The target is a protein adenylyltransferase from Gammaproteobacteria, or possibly one domain of it.

Target sequence: MSRYVVSGSEGEYQPGSENKVLGNLIGITDPAEINIAETELLEALYMQVFDDFPEALTFQTICRWHRAWLGNVYRWAGQYRTVDMSKPNIRFASPIQIQRLTKEFEEQYLSHFAELPEVGDEQLVTFLAETHVEFILIHPFREGNGRISRLLLDVMAVKAGAQPLDYSLWNEHKEYYFKAIQAGQGHDYQFVERLVRDVLEAQ

Starting minibinder: MSSVEKVRELYRRRKPEKLEELIESFERRLSAILRELEEIEAEDEEEREEIEARLLRELENWSGIAAAALSQLAQVEESAARE

Co-folded model of the target and the binder:
């Protein structure tokens, strides 16, 4: 039987891709081609989001962004993952906890979106840093969490009157970035705050 | 100009070549899908229907991607005309 299983197949690879490309809705087997598609569709999503800029944020807003971005590419787009995921020294939320954690994230961070124009510079640094860390640790989707987290930060920064962030500084210091996220697992946000401050001051 | 409008302008000034390349890729994929639909190799009717359904789903999803790219291209061209 060569039929794809619909339920829980988030870890399956695209046939013909040599296990290099996740199963997808458009038959792409080449890693370079799928990366081009994801990148161009992300730019389209950015344009859509800023053309109809949100007045409020919920976690469902983030899910709709993920679905709008990847809904024609992956069956699981816009849905919480059902598989465990981790990186060295970083443990992401268990799938069974994601529903609860996303509701808590919404209450603690997303609900303050309308207030962002009124916060001071250091309050904004702290808010963006905590928001970023907690989103990354939830890691709600099968793929694209980093890119969606940056869209979220850009939307919040712009709401606060700043410019979209230039993440090249973070990309130049990837080892520091991952260690900063690791510190955030223990609620020590000072290192991510440094990263956020750097990109805000670079404006 | 508001921060939101600055972002809108940045994306609308992007050069259309990448969007055009994406559309051309979709056209090639559509052609490939149509050829496969004409020459389905299957052992029985159930397998043939499964292959056909997959190819039609790929076509539908590629069409959605192409529509989004064309819409973005139209917005880029419209912004350039206003300058």

All structures and binding outcomes here were predicted from modelled interfaces, not measured.

## Mutant 1: position 7

Valine 7, on the binder's first helix against target Phe50 and Pro164, was changed to threonine. The modelled interface improved greatly, and this became the working design. Thr7 kept both contacts and added target Val158, while binder Tyr11 reached target Phe50. These small adjustments did not readily explain so large a gain.

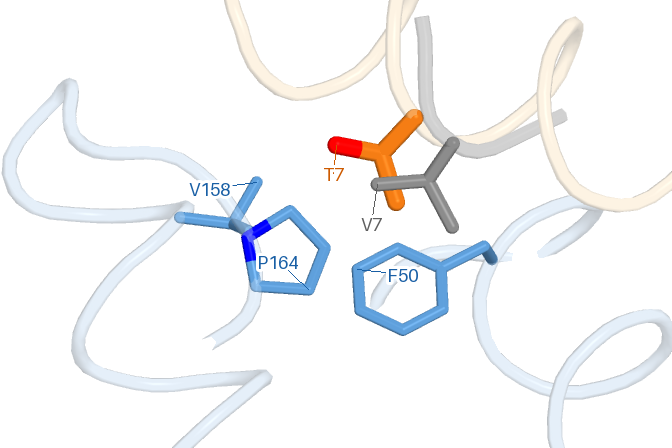
Valine 7 (gray) to threonine (orange), with target Phe50, Val158 and Pro164 (blue). Here and below, any dashes link polar atoms that lie close in one sampled model; the discussion ignores those that don't recur across predictions.

## Mutant 2: positions 6 and 61

Lysine 6, without a steady target contact, went to glutamate, and asparagine 61, on the second helix against target Leu25 and Asn72, to methionine. The calculation strongly disfavored the pair, which was dropped. Met61 kept only Leu25, and binder Tyr11 and Ile65 lost packing. Neither substitution could be blamed alone.

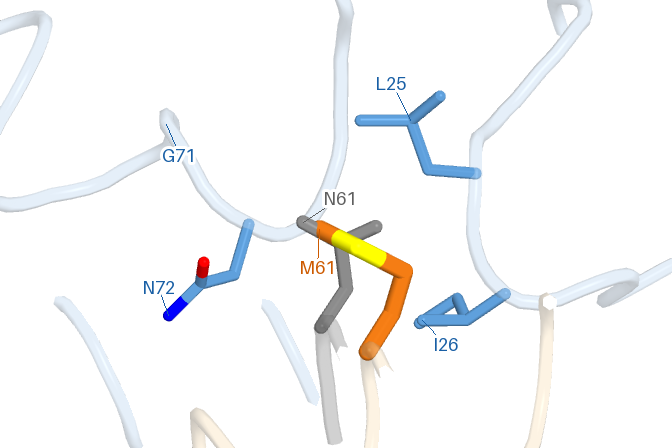
Asparagine 61 to methionine, with target Leu25, Ile26, Gly71 and Asn72.

## Mutant 3: positions 54 and 60

Arginine 54 went to lysine and glutamate 60 to isoleucine; neither had steadily touched the target. The pair was predicted to strengthen binding and was kept. The new residues also lacked steady contacts, but binder Arg14 formed a salt bridge with target Glu43 and binder Lys18 reached target Ile36, suggesting an indirect effect.

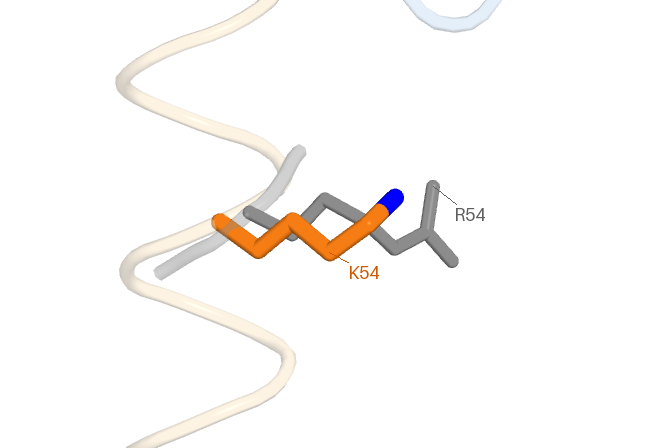
Arginine 54 to lysine, with no target residue near enough to draw.

## Mutant 4: positions 12 and 69

Arginine 12, salt-bridged to target Asp51, went to asparagine, and alanine 69, with no lasting contact, to tyrosine. The modelled interface deteriorated sharply, and the working design stood. The binder could no longer be placed reliably. Losing the charge pair was a plausible cause, though this mutant did not isolate it.

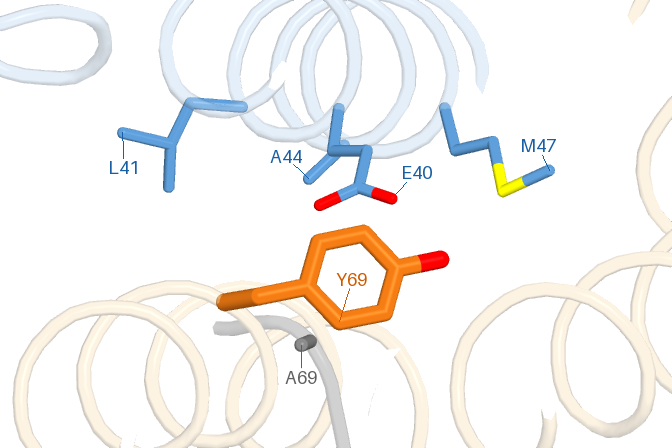
Alanine 69 to tyrosine, with target Glu40, Leu41, Ala44 and Met47.

## Mutant 5: positions 25, 61, 65 and 72

Serine 25, hydrogen-bonded to target Glu33, went to arginine, and asparagine 61, against target Leu25 and Asn72, to methionine. Isoleucine 65, against target Ile26, Leu41 and Asn72, went to valine, and glutamine 72, against target Ala44 and Met47, to tryptophan.

Expected to be a much weaker binder, the mutant was discarded. In a shifted pose, Arg25 paired with target Glu40, Met61 met target Ile26 and Ile28, and Trp72 lay against target Gln48. Val65 only grazed target Ala37, so lost hydrophobic packing may have contributed.

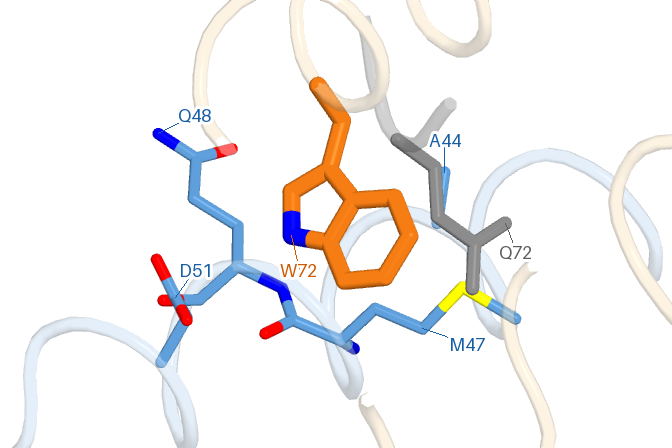
Glutamine 72 to tryptophan, with the old binder overlaid on the new pose beside target Ala44, Met47, Gln48 and Asp51.

## Mutant 6: position 64

Glycine 64, just brushing target Asn72, went to isoleucine. This was predicted to weaken binding greatly and was not kept. Ile64 packed against target Ile26, but the binder moved, and its Ser3 and Arg8 lost hydrogen bonds to the backbone of target Gly161 and Phe50. The added bulk apparently did not fit this version of the interface.

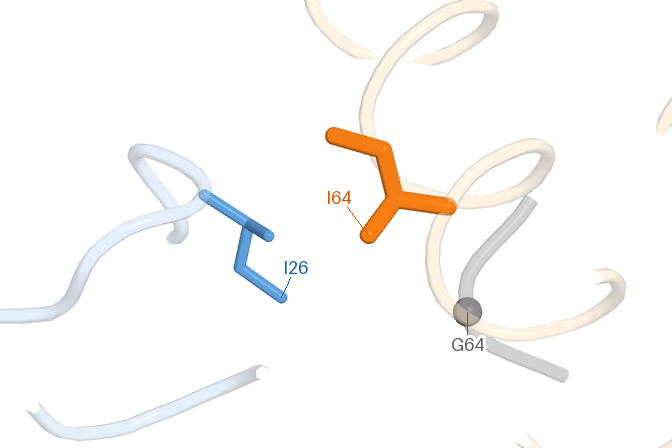
Glycine 64 to isoleucine near target Ile26, with the old binder overlaid on the new pose.

## Mutant 7: positions 58 and 72

Glutamate 58, against target Ile26, went to lysine, and glutamine 72, against target Ala44 and Met47, to alanine. The mutant was heavily disfavored by the calculation and set aside. Lys58 formed a salt bridge with target Glu33, while Ala72 scarcely reached the target. Either the new attraction or the lost packing could have driven the accompanying shift in pose.

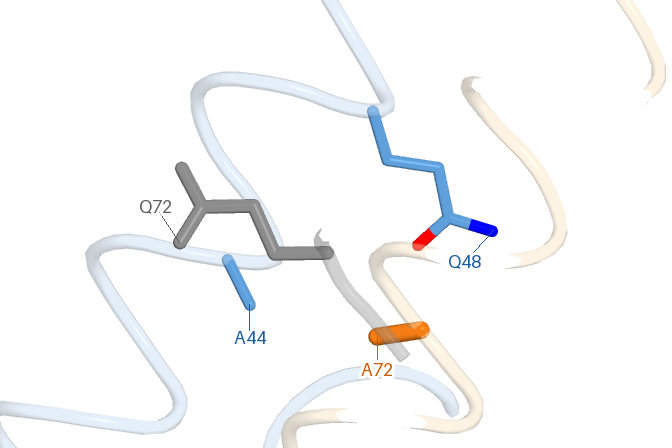
Glutamine 72 to alanine near target Ala44 and Gln48, with the old binder overlaid on the new pose.

## Mutant 8: positions 64 and 65

Glycine 64, grazing target Asn72, and isoleucine 65, against target Ile26, Leu41 and Asn72, both went to threonine. The modelled interface deteriorated greatly, so neither was retained. The binder shifted, and Thr65 held only Leu41. A smaller, more polar side chain probably covered this hydrophobic patch poorly, although Thr64 may have shared responsibility.

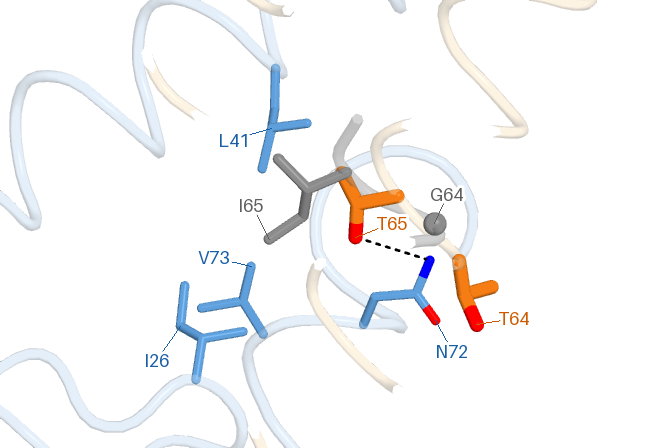
Glycine 64 and isoleucine 65 to threonine, with target Ile26, Leu41, Asn72 and Val73.

## Mutant 9: positions 6, 15, 58 and 69

The substitutions were lysine 6 to glutamate, lysine 15 to leucine, glutamate 58 to phenylalanine and alanine 69 to tyrosine. Only Glu58 had held a steady contact, with target Ile26. The calculation favored the set, which entered the working design.

In an altered pose, Tyr69 packed against target Glu40, Ala44 and Met47 and hydrogen-bonded to the backbone of the first two. Leu15 also met Met47, and binder Lys18 formed salt bridges with target Glu40 and Glu43. Glu6 and Phe58 made little or no contact. Covering the hydrophobic methionine likely helped, but no single substitution could be credited.

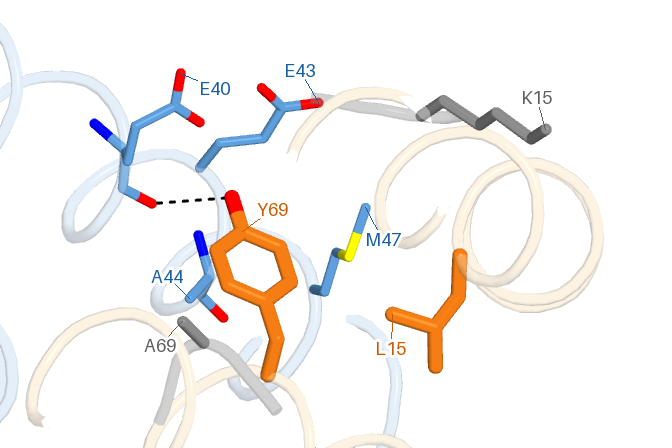
Alanine 69 to tyrosine and lysine 15 to leucine, with target Glu40, Glu43, Ala44 and Met47.

## Mutant 10: positions 8 and 22

Arginine 8, against target Phe50 and Asp51, went to lysine, and leucine 22, against target Glu40, to tyrosine. Predicted binding weakened sharply, and both were dropped. Lys8 kept only Asp51. Tyr22 stayed on Glu40, but binder Lys18 lost its salt bridge there, and binder Leu15 left target Met47. Either the shorter lysine or the bulkier ring may have unsettled the helix.

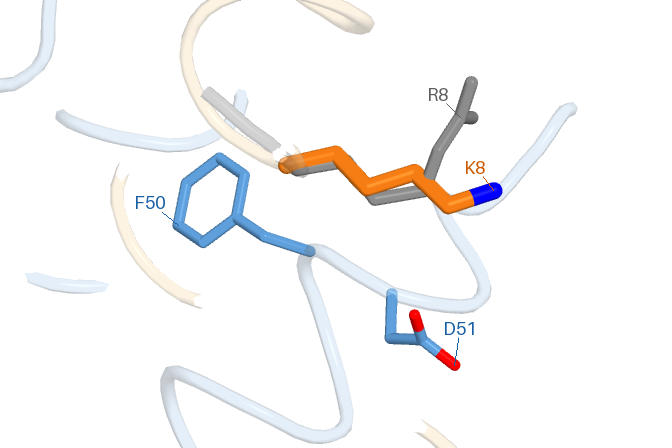
Arginine 8 to lysine, with target Phe50 and Asp51.

## Mutant 11: positions 6, 22, 57 and 75

Glutamate 6, grazing target Gln163, went to leucine, and leucine 22, against target Glu40, to lysine. Arginine 57, hydrogen-bonded to the backbone of target Gly27, went to methionine, and glutamine 75, brushing target Asp51, to tyrosine. The calculation strongly disfavored the combination, leaving the working design unchanged. No reliable pose emerged, so contacts could not explain the result, though methionine lacks arginine's hydrogen-bond donors.

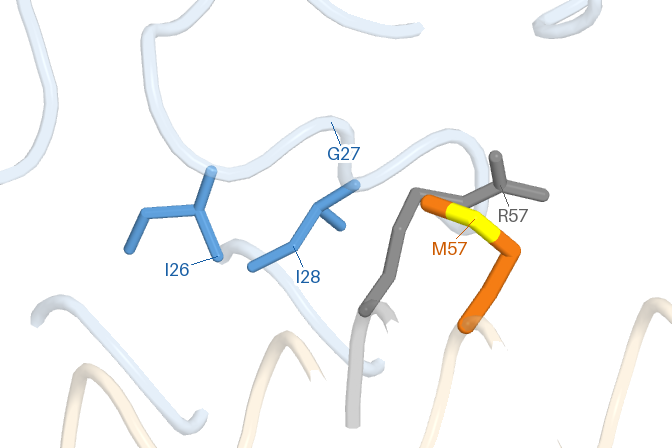
Arginine 57 to methionine, with target Ile26, Gly27 and Ile28.

## Mutant 12: positions 7 and 60

Threonine 7, against target Phe50 and Pro164, returned to valine, and isoleucine 60, now against target Ile26, to glutamate. Predicted binding was about the same, and the reversions were not adopted. Both positions kept their partners, and Val7 added target Val158. Thr7 and Ile60 seemed dispensable in this background.

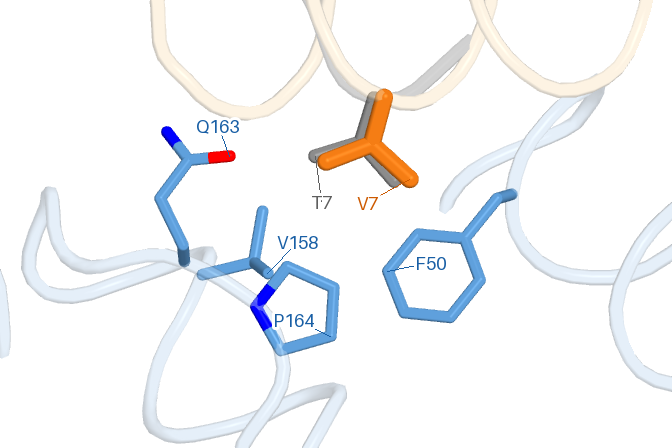
Threonine 7 to valine, with target Phe50, Val158, Gln163 and Pro164.

## Mutant 13: position 61

Asparagine 61, by now against target Ile26 and Ile28, went to methionine alone. The calculation showed no clear preference, so asparagine stayed. Met61 kept both contacts and reached target Ala37, suggesting that extra packing here brought little benefit.

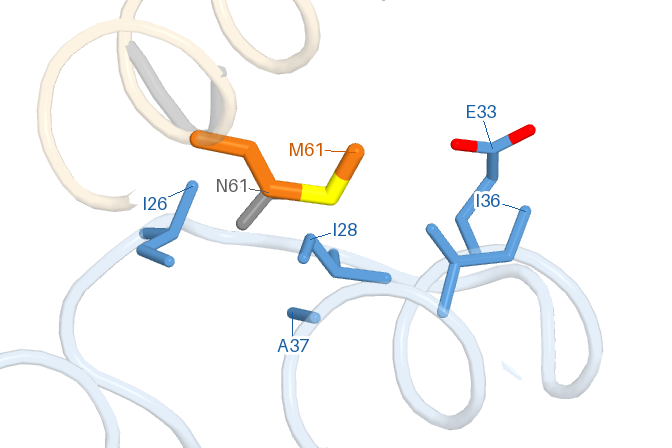
Asparagine 61 to methionine, with target Ile26, Ile28, Glu33, Ile36 and Ala37.

## Mutant 14: position 12

Arginine 12, still paired with target Asp51, went to asparagine alone. The mutant was expected to be a far weaker binder and was discarded. Short, neutral Asn12 hardly reached the aspartate. This pointed to the salt bridge as important and offered an explanation for mutant 4.

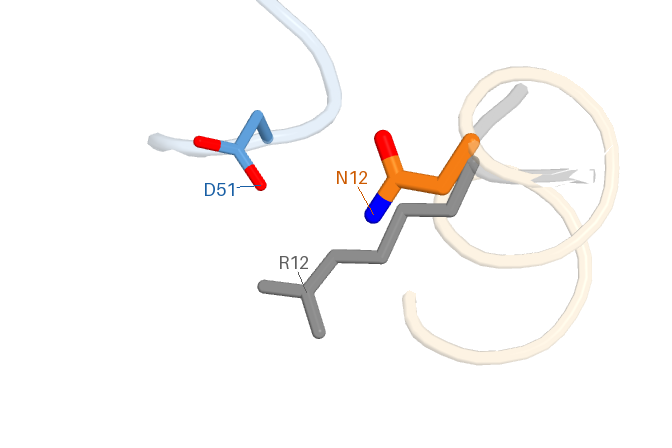
Arginine 12 to asparagine, with target Asp51.

## Mutant 15: positions 64 and 72

Glycine 64, grazing target Leu41, went to isoleucine. Glutamine 72, against target Met47 and Gln48 and hydrogen-bonded to the former's backbone, went to valine. The modelled interface improved, and both were carried forward.

Ile64 packed against target Ile26, Leu41 and Asn72, and Val72 against target Ala44, Met47 and Gln48. Binder Gln75 gained hydrogen bonds to target Asp51 and the Gln48 backbone. Ile64 had been disfavored in mutant 6; the pose reached in mutant 9, or the smaller Val72, may have made room for it.

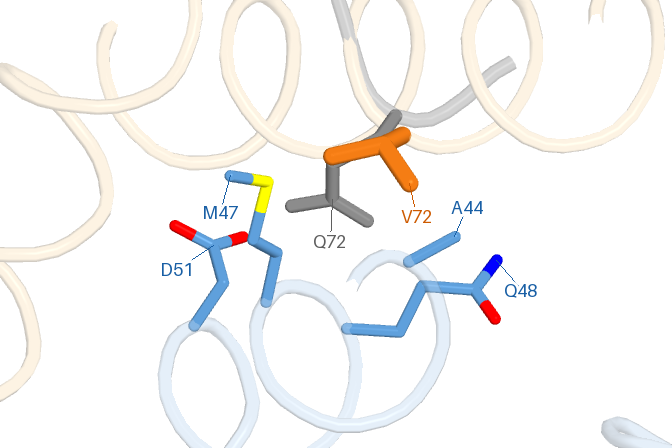
Glutamine 72 to valine, with target Ala44, Met47, Gln48 and Asp51.

## Mutant 16: position 7

Threonine 7, against target Phe50 and Pro164, went to valine alone. The modelled interface was essentially unchanged, and threonine remained. Val7 added target Val158, while binder Arg8 slipped off Phe50. The two similarly shaped residues now appeared interchangeable.

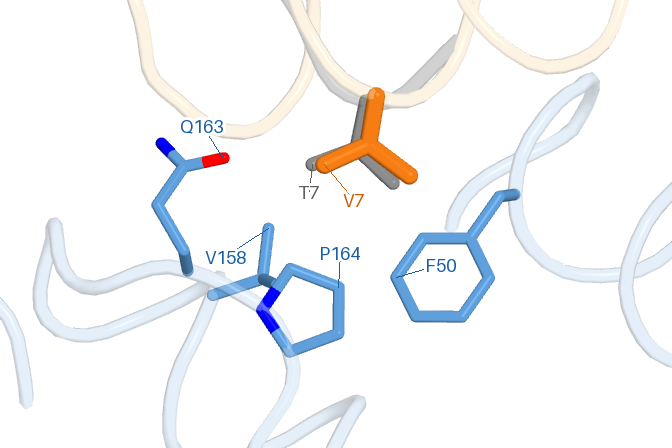
Threonine 7 to valine, beside target Phe50, Val158, Gln163 and Pro164.

## Mutant 17: position 62

Tryptophan 62, only skimming target Ile36, went to isoleucine. Predicted binding held roughly level, and the working design stood. Ile62 had no steady target contact, suggesting that the large ring had been contributing little in this pose.

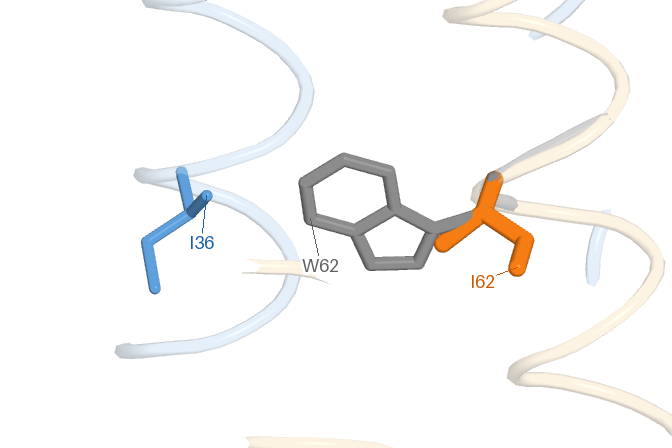
Tryptophan 62 to isoleucine, with target Ile36.

## Mutant 18: positions 15 and 29

Leucine 15, against target Met47, and arginine 29, against target Ile36, both went to lysine. The pair was predicted to weaken binding greatly and was dropped. The binder's placement became uncertain. A charge beside the hydrophobic methionine may have been costly, but its effect could not be separated from that of Lys29.

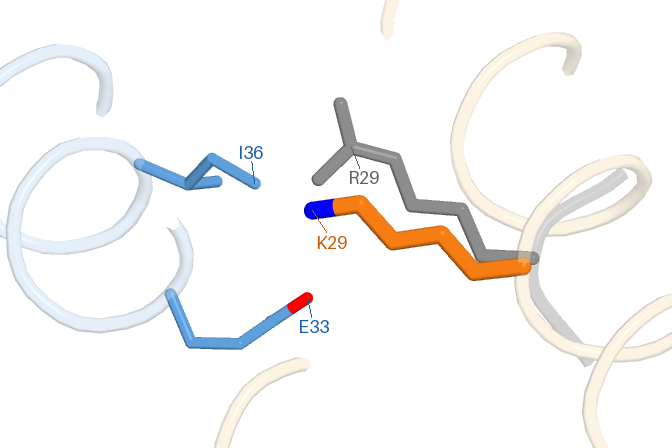
Arginine 29 to lysine near target Glu33 and Ile36, with the mutant overlaid on the earlier pose.

## What the predictions favored

The best design was mutant 15, with a confidently modelled interface and far stronger predicted binding than the start. It carried the new residues Glu6, Thr7, Leu15, Lys54, Phe58, Ile60, Ile64, Tyr69 and Val72.

Final sequence: MSSVEETRELYRRRLPEKLEELIESFERRLSAILRELEEIEAEDEEEREEIEAKLLRFLINWSIIAAAYLSVLAQVEESAARE

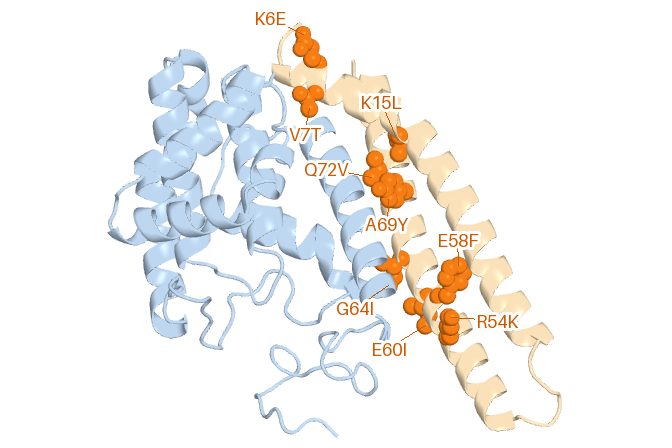
The final complex, with the target pale blue, the binder pale orange and side chains differing from the start as orange spheres.

On the binder's first helix, the predictions favored positive charges facing target acids. Arg12 opposite Asp51 had the clearest support, while Arg14 and Lys18 paired with target Glu43, and Lys18 also with Glu40. A small branched residue at position 7 suited target Phe50 and Pro164.

The favored designs also covered hydrophobic surface. Binder Tyr11, Leu15, Tyr69 and Val72 surrounded target Met47, and binder Ile64 and Ile65 covered the patch at target Ile26 and Leu41, although these gains came from combined substitutions. Binder positions 60, 61 and 62 tolerated the replacements tried in the later pose.

The calculation argued against losing Arg12 and against adding bulk at position 64 without accommodating changes. It also disfavored combinations that shrank Ile65, put alanine or tryptophan at position 72, or replaced binder Arg8, Leu15, Leu22, Arg29 or Arg57.